# Fitting a nanobody loop to a helix and a strand

A protein surface that mixes greasy side chains with polar ones sets a binder two tasks at once. It has to cover the hydrocarbon, and it has to give any buried polar group a partner to replace the water it displaces. The site on this target, a GYD domain-containing protein from unclassified Acidobacteriota, posed that problem across a helical face and a neighboring strand.

Target sequence: MYKIVGVGKAKPGKVREAIAASKGLAEYMNSKHDVKIQVYLQQFGPPGAIYLIGEAKDLATIQAIQGKILADEGYWTLAQKSAEVMDPPTIALLQQL

Starting nanobody: EVQLLESGGGEVQPGGSLRLSCAASGFTFSDYAMSWYRQAPGKQREWVSTIDTGGNTDYAESVKGRFTISRDNAKNTLYLQMSSLRAEDTAVYYCAAANGFGFLEYARQERVYNYWGQGTLVTVKP

This is the structural model for those sequences.
């Protein structure tokens, strides 16, 4: 079991917009692709950090999903809008021990 | 804060050589595929070469056999060794970084790159 964790920082003064953009992106991806992405706002630590967390059973599933998402124009439209209110996300891949 | 800083550009005679460097900071360098792009005056930016996280490489046809991409994960540095330079190689060269697995298939799409450098100018003089 793997977790895919995307972390994005809202641009200064844009936290509300970044939350809305992140939720919209996750809702789109969950409706269009076979993924279950949950969105979290960091409550302790640097303000404005937003986490998008998904999971997959194995690396092959992650790679197949990545290919479909990168080919999805709807995803890119929403990602481009998110870039107006958030810095580019950092992605981590976590393996369950 | 992420930074990609290109260096090593300059003027060179046709047939000459240059080595470009891109110093990276603010991210885990070894987790990123790294690419060189270039933009000649008045033209769209074009892909030059990619090296993925496993060290696999690919090149634009126009530079195959003349350019060699490499990376040093211990120094967080990407390199482009350019030889047999031609006038058409004159451009601003950019380094770019992207997350992803199996990334060579997607290397030519500018929108997949998270981070871009400011560029270094290479001029091949007559």
């Amino acid at each position: 079991m793997y977790k895919i964790v995307g972390v994005g920082k809202a641009k200064p003064g844009k936290v509300r917009e970044a939350i809305a953009a992140s939720k919209g992106l996750a809702e789109y991806m969950n409706s269009k692709h076979d993924v279950k992405i949950q969105v979290y706002l960091q409550q302790f630590g640097p303000p404005g950090a937003i986490y998008l967390i998904g999971e997959a059973k194995d690396l092959a599933t992650i790679q197949a999903i990545q290919g479909k998402i990168l080919a999805d124009e709807g995803y890119w439209t929403l990602a481009q809008k998110s870039a107006e209110v958030m810095d580019p996300p950092t992605i981590a891949l976590l393996q369950q021990l | 804060e992420v930074q990609l800083l290109e260096s090593g550009g300059g003027e060179v005679q046709p047939g000459g050589s240059l080595r470009l460097s891109c110093a990276a900071s603010g991210f885990t360098f070894s987790d990123y595929a790294m690419s060189w792009y270039r933009q000649a005056p008045g033209k769209q930016r074009e892909w030059v070469s990619t090296i993925d996280t496993g060290g696999n490489t690919d090149y634009a046809e126009s530079v195959k056999g003349r350019f060699t991409i490499s990376r040093d994960n211990a120094k967080n540095t990407l390199y482009l060794q350019m030889s047999s330079l031609r006038a058409e190689d004159t451009a601003v060269y950019y380094c770019a970084a992207a997350n992803g697995f199996g990334f060579l298939e997607y290397a030519r799409q500018e929108r997949v790159y998270n981070y871009w450098g400011q560029g270094t100018l290479v001029t091949v003089k007559p």

All structures and binding outcomes here were computed, and none was measured in an experiment. Residues are numbered sequentially along each chain, without an antibody numbering scheme.

The starting binder reached the target through its third variable loop, CDR3. Its Asn99 hydrogen-bonded to the backbone of target Ile91, Phe101 lay against Ile62 and Leu93, and Tyr106 covered Gly67 and Leu70. Farther along the loop, Arg111 formed a salt bridge with target Glu73 and joined Val112 against Trp76, while Tyr115 rested on Pro88.

## The strand backbone and the nearby helix

Step 1 was Tyr32Thr/Asn99Ser. Binder Tyr32, in CDR1, had grazed target Thr90, and Asn99 had bonded to the Ile91 backbone. The predicted effect was positive, and both edits were kept. Ser99 hydrogen-bonded to the backbone of target Pro89 and paired its own backbone with Ile91, while binder Phe103 gained contact with Leu59, Ile62 and Gln63. The shorter serine may have let the loop settle closer, though neither edit was tested alone.

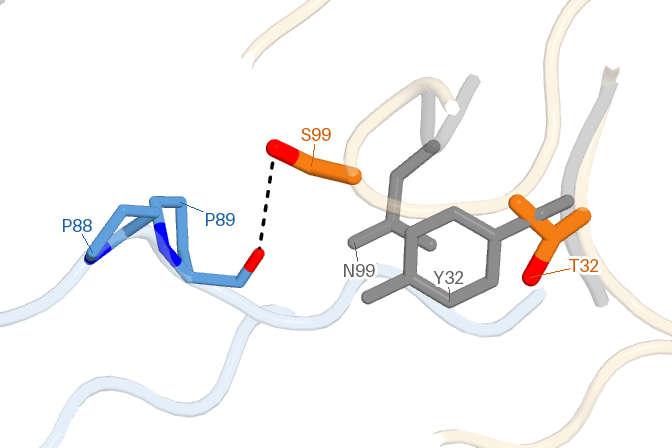
Asn99Ser/Tyr32Thr near target Pro88 and Pro89, with the old binder laid onto the new pose, old side chains gray, new ones orange and target residues blue. The close-ups each come from a single predicted structure, whose polar contacts are dashed; the discussion ignores those that don't recur across predictions.

Step 2 combined Gly102Arg/Glu105Asp/Tyr106Met. Gly102 and Glu105 had brushed target Gln66 and Leu70, respectively, and Tyr106 had leaned on both. By the score, the variant was inferior to the best design so far. Met106 kept the tyrosine's partners, Arg102 and Asp105 made only marginal contact, and binder Phe101 lost Ile62. That lost hydrophobic contact may have contributed.

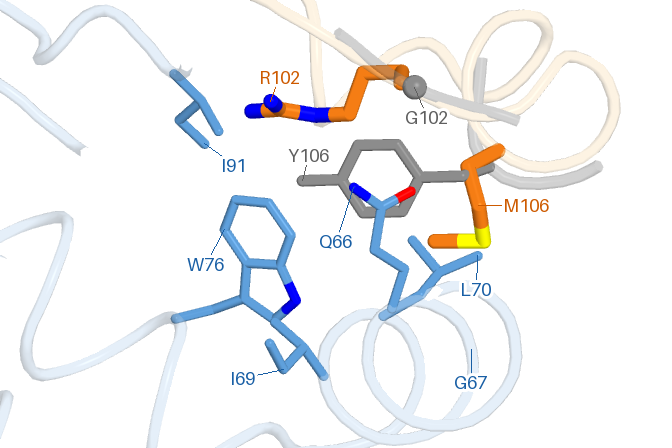
Tyr106Met and Gly102Arg near target Gln66, Leu70 and Ile91.

In step 3, Phe103Arg replaced the ring that lay against target Leu59, Ile62 and Gln63, at a position whose backbone bonded to Gln66. The model judged this design far less likely to bind and could not place it reliably. A charged group was plausibly a poor exchange for that hydrophobic contact in this version of the binder.

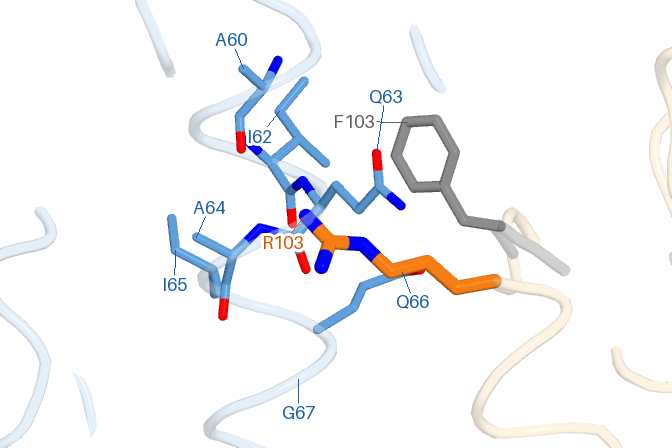
Phe103Arg laid onto the earlier design's pose, beside target Ile62, Gln63 and Gln66.

Step 4, Ser99Asn/Tyr106Phe, changed the serine bonded to target Pro89 and Ile91 and removed the hydroxyl from the ring on Gln66 and Leu70. The predicted effect was negative. Asn99 kept both bonds and Phe106 spread onto Gln63 and Gly67, but binder Phe101 lost Ile62, and Phe103 lost Leu59 and its bond to Gln66. Local gains apparently came at the expense of the fit elsewhere.

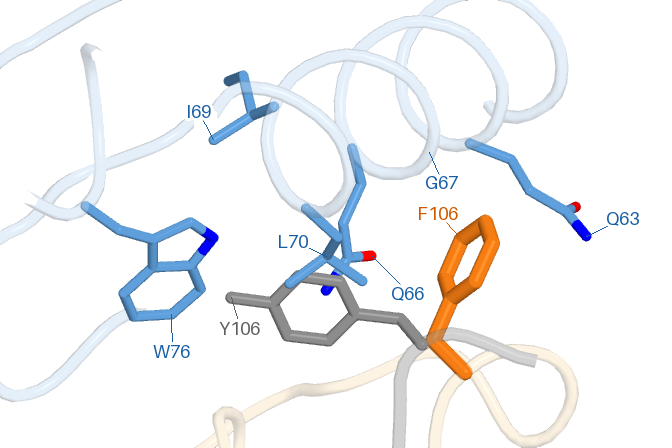
Tyr106Phe among target Gln63, Gln66, Gly67 and Leu70.

## The surface from Trp76 to Leu93

Arg111Gly, in step 5, removed the side chain that paired with target Glu73 and lay along Trp76. The result was far inferior by the score, with no dependable bound structure. Arginine can offer both a charge to a carboxylate and a flat surface to an indole ring. Glycine supplies neither, and it may also have loosened the loop.

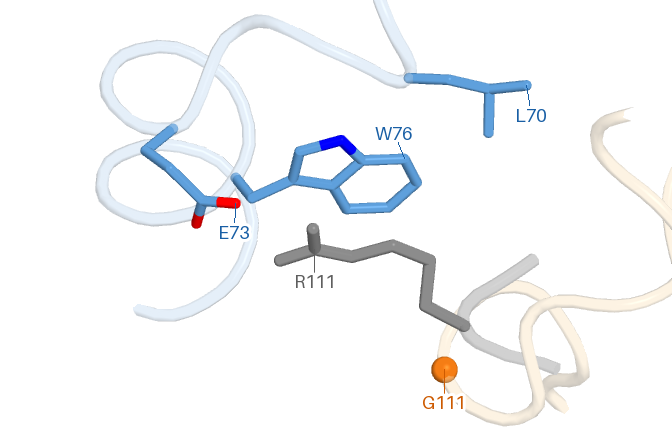
Arg111Gly laid onto the earlier design's pose, with target Leu70, Glu73 and Trp76.

Step 6 was Tyr106Val/Gln109Met. Both old residues had touched target Leu70, and the tyrosine had also met Gln66. The predicted effect was strongly negative, and the binder's position was too uncertain to assign contacts. Valine may have been too short to replace the ring, although the methionine could share the blame.

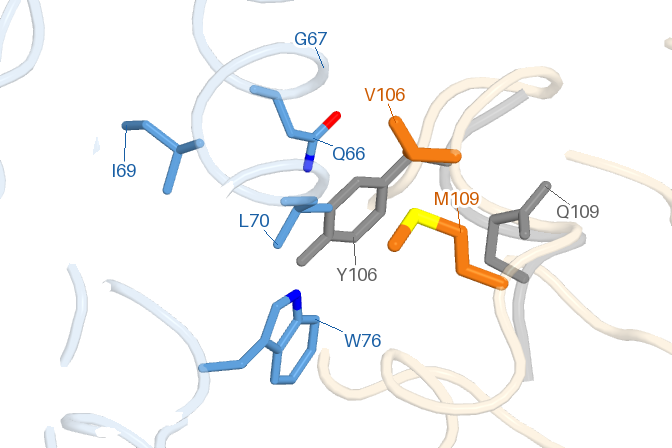
Tyr106Val/Gln109Met near target Gln66, Leu70 and Trp76.

Step 7 made the single edit Phe101Asn, where the ring had rested on target Ile62 and Leu93. Binding became much less likely, by the model, and no convincing complex emerged. A small polar amide was probably a poor partner for those aliphatic side chains.

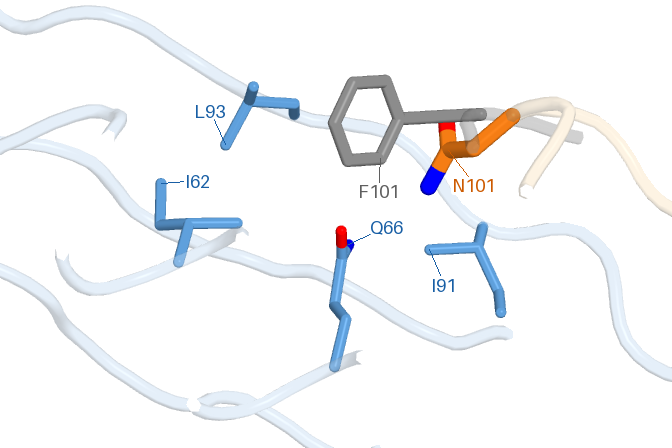
Phe101Asn beside target Ile62, Ile91 and Leu93.

In step 8, Phe101Leu/Val112Leu/Tyr115Ala altered the same ring, along with the valine on target Trp76 and the tyrosine on Pro88. This design scored as inferior to the best design so far. Leu101 retained Leu93 but not Ile62, Leu112 left Trp76, and Ala115 found no lasting partner. Binder Tyr106 gained helix contacts, but Ser99 lost its bonds to Pro89 and Ile91, so the cost may have been spread across the loop.

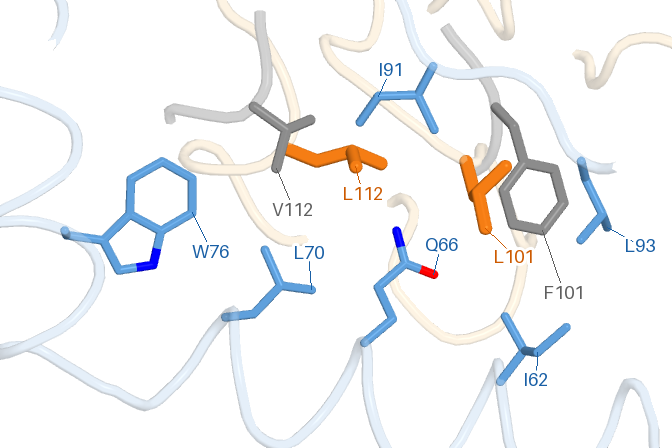
Phe101Leu and Val112Leu with target Ile62, Leu70, Trp76 and Leu93.

## The helix face around Gln63 and Gln66

Step 9 tested Tyr106Leu alone, replacing the ring on target Gln66 and Leu70. It had a large negative predicted effect, and the model did not settle on a binding arrangement. Hydrophobicity alone seemed insufficient here, perhaps because a flat ring fits the helix surface better than a branched chain.

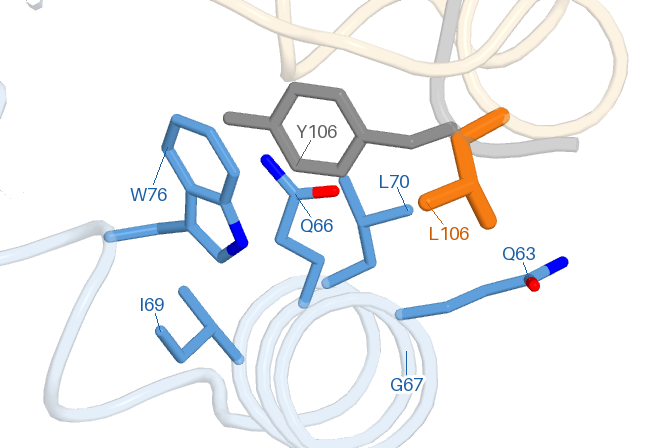
Tyr106Leu facing target Gln66, Gly67 and Leu70.

Step 10, Gly102Ile, added a side chain where glycine had only skimmed target Gln66. The variant was superior by the score and became the best design so far. Ile102 itself just grazed Gln66 and Leu70. However, binder Phe103 now pressed against Gln66, and Tyr106 reached Gln63 and hydrogen-bonded to its backbone, while Phe103, Gln109 and Val112 gave up contacts with Leu59, Leu70 and Trp76, respectively. Isoleucine restricts a backbone more than glycine does, so the benefit may have come from loop shape.

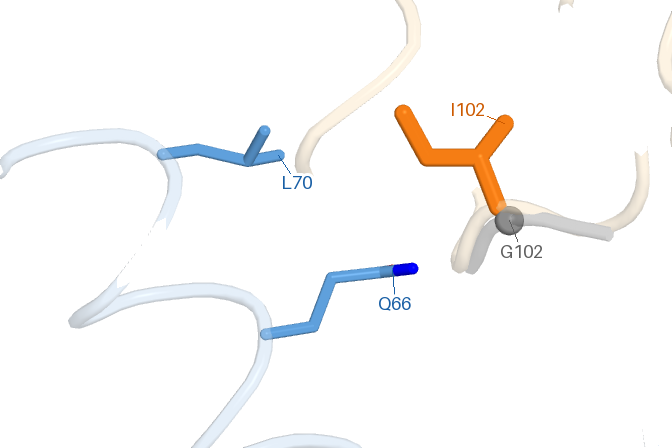
Gly102Ile next to target Gln66 and Leu70.

Step 11 brought Ile102Met/Glu105Arg/Tyr106Ile. Ile102 had been at the fringe of target Gln66 and Leu70, Glu105 had hydrogen-bonded to Gln63, and Tyr106 had spanned Gln63, Gln66, Gly67 and Leu70. By the model, this design was far less likely to bind. The binder shifted: Met102 reached Leu93, Arg105 touched Gln63 without the bond, and Ile106 had no stable contact. Binder Ser99 and Phe101 also lost their backbone pairing with Ile91, suggesting that the edits together unseated the loop.

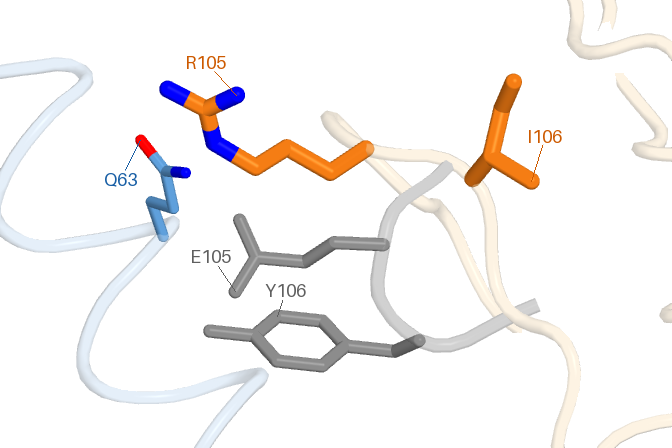
Tyr106Ile and Glu105Arg near target Gln63, with the old binder laid onto the new pose.

Step 12 repeated Phe103Arg, now with Ile102 beside it. The phenylalanine had contacted target Ile62, Gln63 and Gln66, with a backbone bond to Gln66. The predicted effect was again strongly negative, leaving no trustworthy placement. Losing the ring's contact with the helix was a likely cost in this setting too.

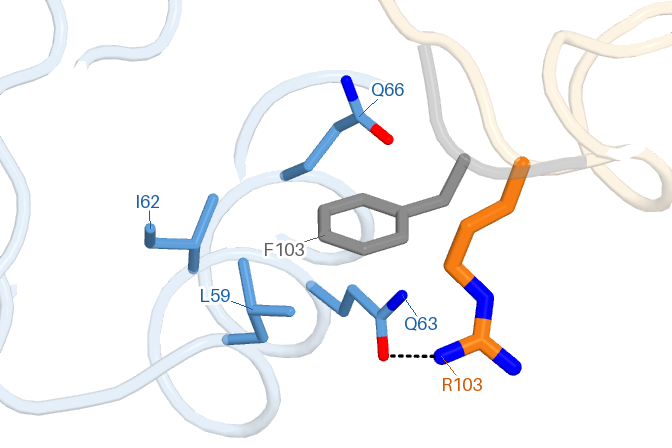
Phe103Arg with target Leu59, Ile62, Gln63 and Gln66.

## Across the site, from the helix to Pro88 and Pro89

Step 13 was Thr32Tyr/Phe103Arg/Asn114Tyr. Thr32 had no regular partner, Phe103 still lay on target Ile62, Gln63 and Gln66, and Asn114 touched Pro88. The model rated this combination more likely to bind, and all three edits were carried forward.

Arg103 lay against target Gln63, hydrogen-bonded to it and kept the backbone bond to Gln66. Tyr114 covered both Pro88 and Pro89, and Tyr32 brushed Thr90. Binder Phe101 gained Ile4 and Val112 regained Trp76, although the backbone pairing with Ile91 and the bond from Glu105 to Gln63 disappeared. Aromatic rings often stack well on proline, so Tyr114 may have supported a seating that accommodated arginine. No variant isolated its role, but an edit that had twice been costly alone was tolerated in this company.

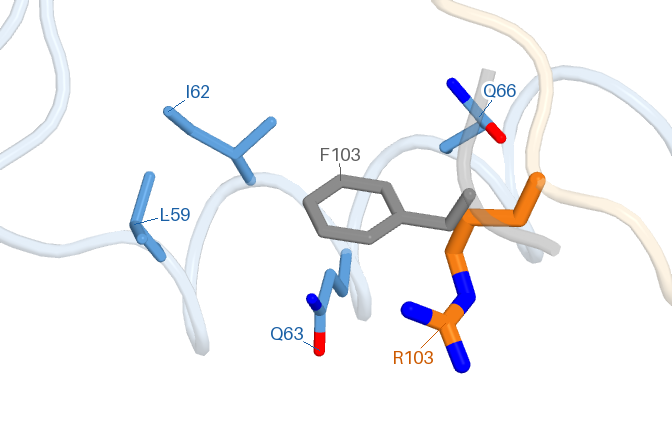
Phe103Arg beside target Leu59, Ile62, Gln63 and Gln66.

Ser99Arg, in step 14, enlarged a residue that by then only grazed target Ile91. The design was far inferior by the score. Arg99 lay against Ile91 and hydrogen-bonded to Tyr75, so the contacts did not explain the result. Accommodating a long, charged side chain may have cost more than they returned.

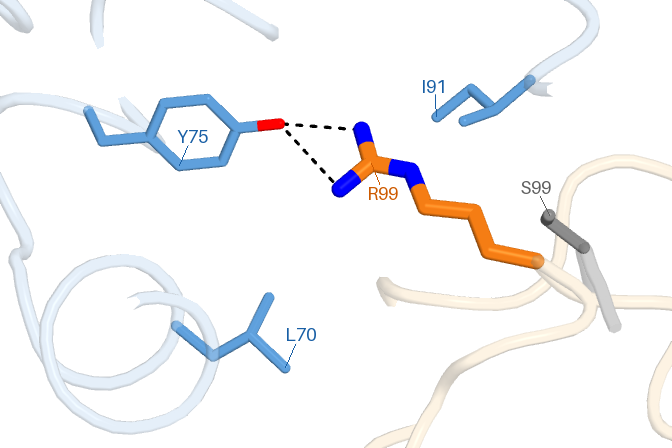
Ser99Arg among target Leu70, Tyr75 and Ile91.

Step 15 combined Arg103Phe/Tyr106Phe/Gln109His. Arg103 had bonded to target Gln63 and Gln66, Tyr106 had covered Gln66, Gly67 and Leu70, and Gln109 had lightly touched Leu70 and Trp76. Against the best design so far, the predicted effect was negative. Both phenylalanines sat on the helix, His109 met Leu70, and new hydrogen bonds appeared elsewhere. The arginine's bond to Gln63 was gone, however, and binder Phe101 and Val112 lost Ile4 and Trp76, which may have outweighed the gains.

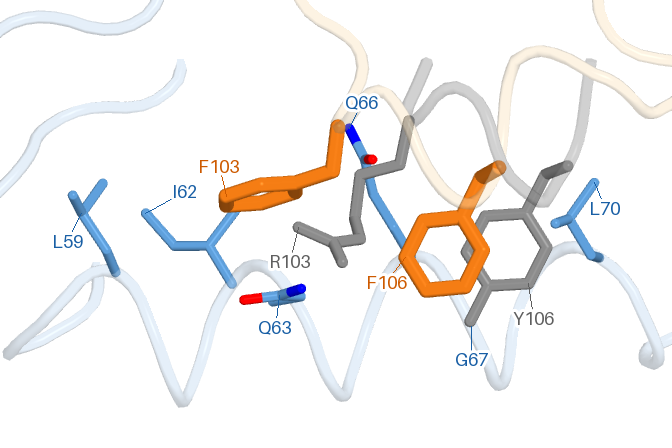
Tyr106Phe and Arg103Phe along target Ile62, Gln63, Gln66 and Leu70.

Step 16, Ser99Tyr/Phe101Tyr, changed the serine near target Ile91 and the ring nestled among Ile4, Ile62 and Ile91. The model found binding far less likely and gave no reliable complex. Crowding at position 99 or a hydroxyl buried among isoleucines could each have been responsible.

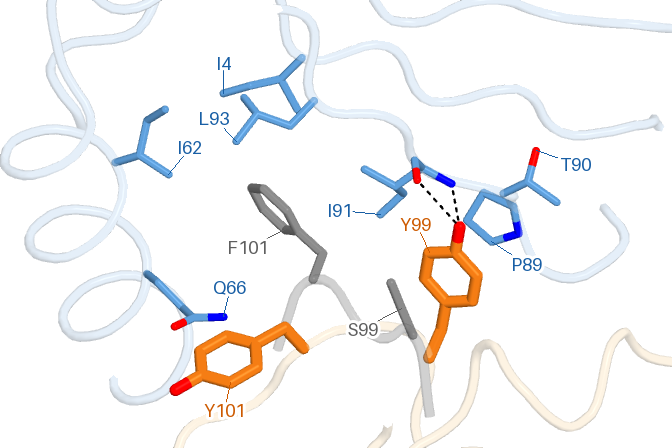
Ser99Tyr/Phe101Tyr near target Ile4, Ile62, Pro89 and Ile91.

In step 17, Tyr114Trp/Tyr115Leu replaced two rings on target Pro88, the first of which also covered Pro89. The predicted effect was strongly negative. Trp114 kept both prolines, whereas Leu115 made no consistent contact. Losing the ring at 115 was a plausible cause, though the bulkier tryptophan could not be ruled out.

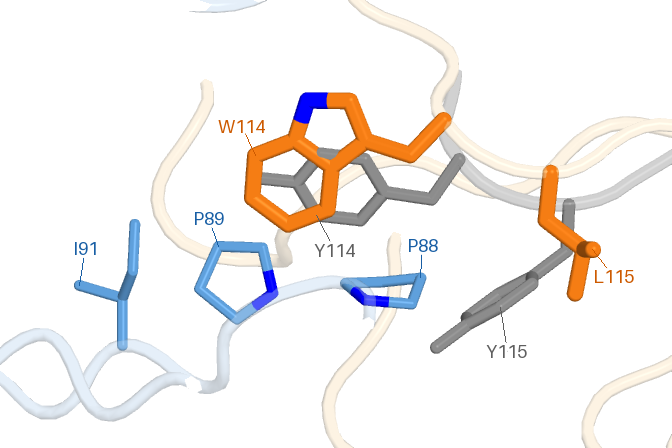
Tyr114Trp/Tyr115Leu beside target Pro88, Pro89 and Ile91.

## The whole interface

The best design overall came from step 13. It carried Asn99Ser/Gly102Ile/Phe103Arg/Asn114Tyr, with position 32 back at its original tyrosine. It was far superior to the starting nanobody by the score, and its interface was predicted with moderate confidence.

Final sequence: EVQLLESGGGEVQPGGSLRLSCAASGFTFSDYAMSWYRQAPGKQREWVSTIDTGGNTDYAESVKGRFTISRDNAKNTLYLQMSSLRAEDTAVYYCAAASGFIRLEYARQERVYYYWGQGTLVTVKP

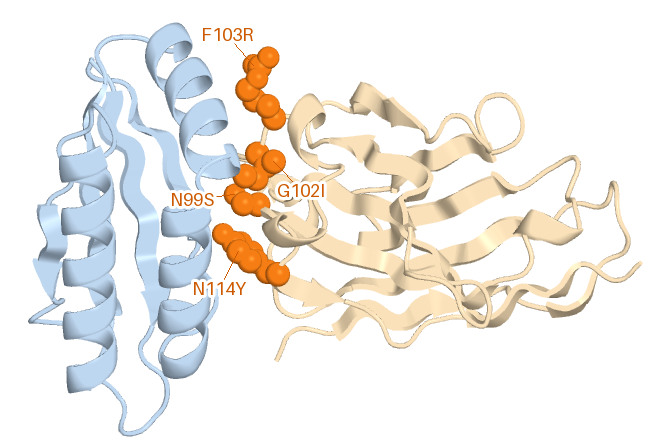
The final complex, with the target pale blue, the binder pale orange and the side chains that differ from the start as orange spheres.

The predictions favored a CDR3 built around three binder side chains: Phe101 among the target's isoleucines, Tyr106 across Gln66, Gly67 and Leu70, and Arg111 against Glu73 and Trp76. A single replacement at each was very costly, whether it was a polar amide at 101, leucine at 106 or glycine at 111. Every variant lacking Tyr106 fell behind, even with phenylalanine there, although most carried other edits.

Around that core, the predictions favored a small serine at binder position 99, isoleucine over glycine at 102, valine at 112 beside Trp76, and tyrosines at 114 and 115 by the target's prolines, with the evidence for those last three positions coming from combined edits. They argued against bulky residues at 99 and against giving up the ring at 115. Position 103 depended on context: phenylalanine suited the helix, and arginine was favored only when it arrived together with Tyr32 and Tyr114.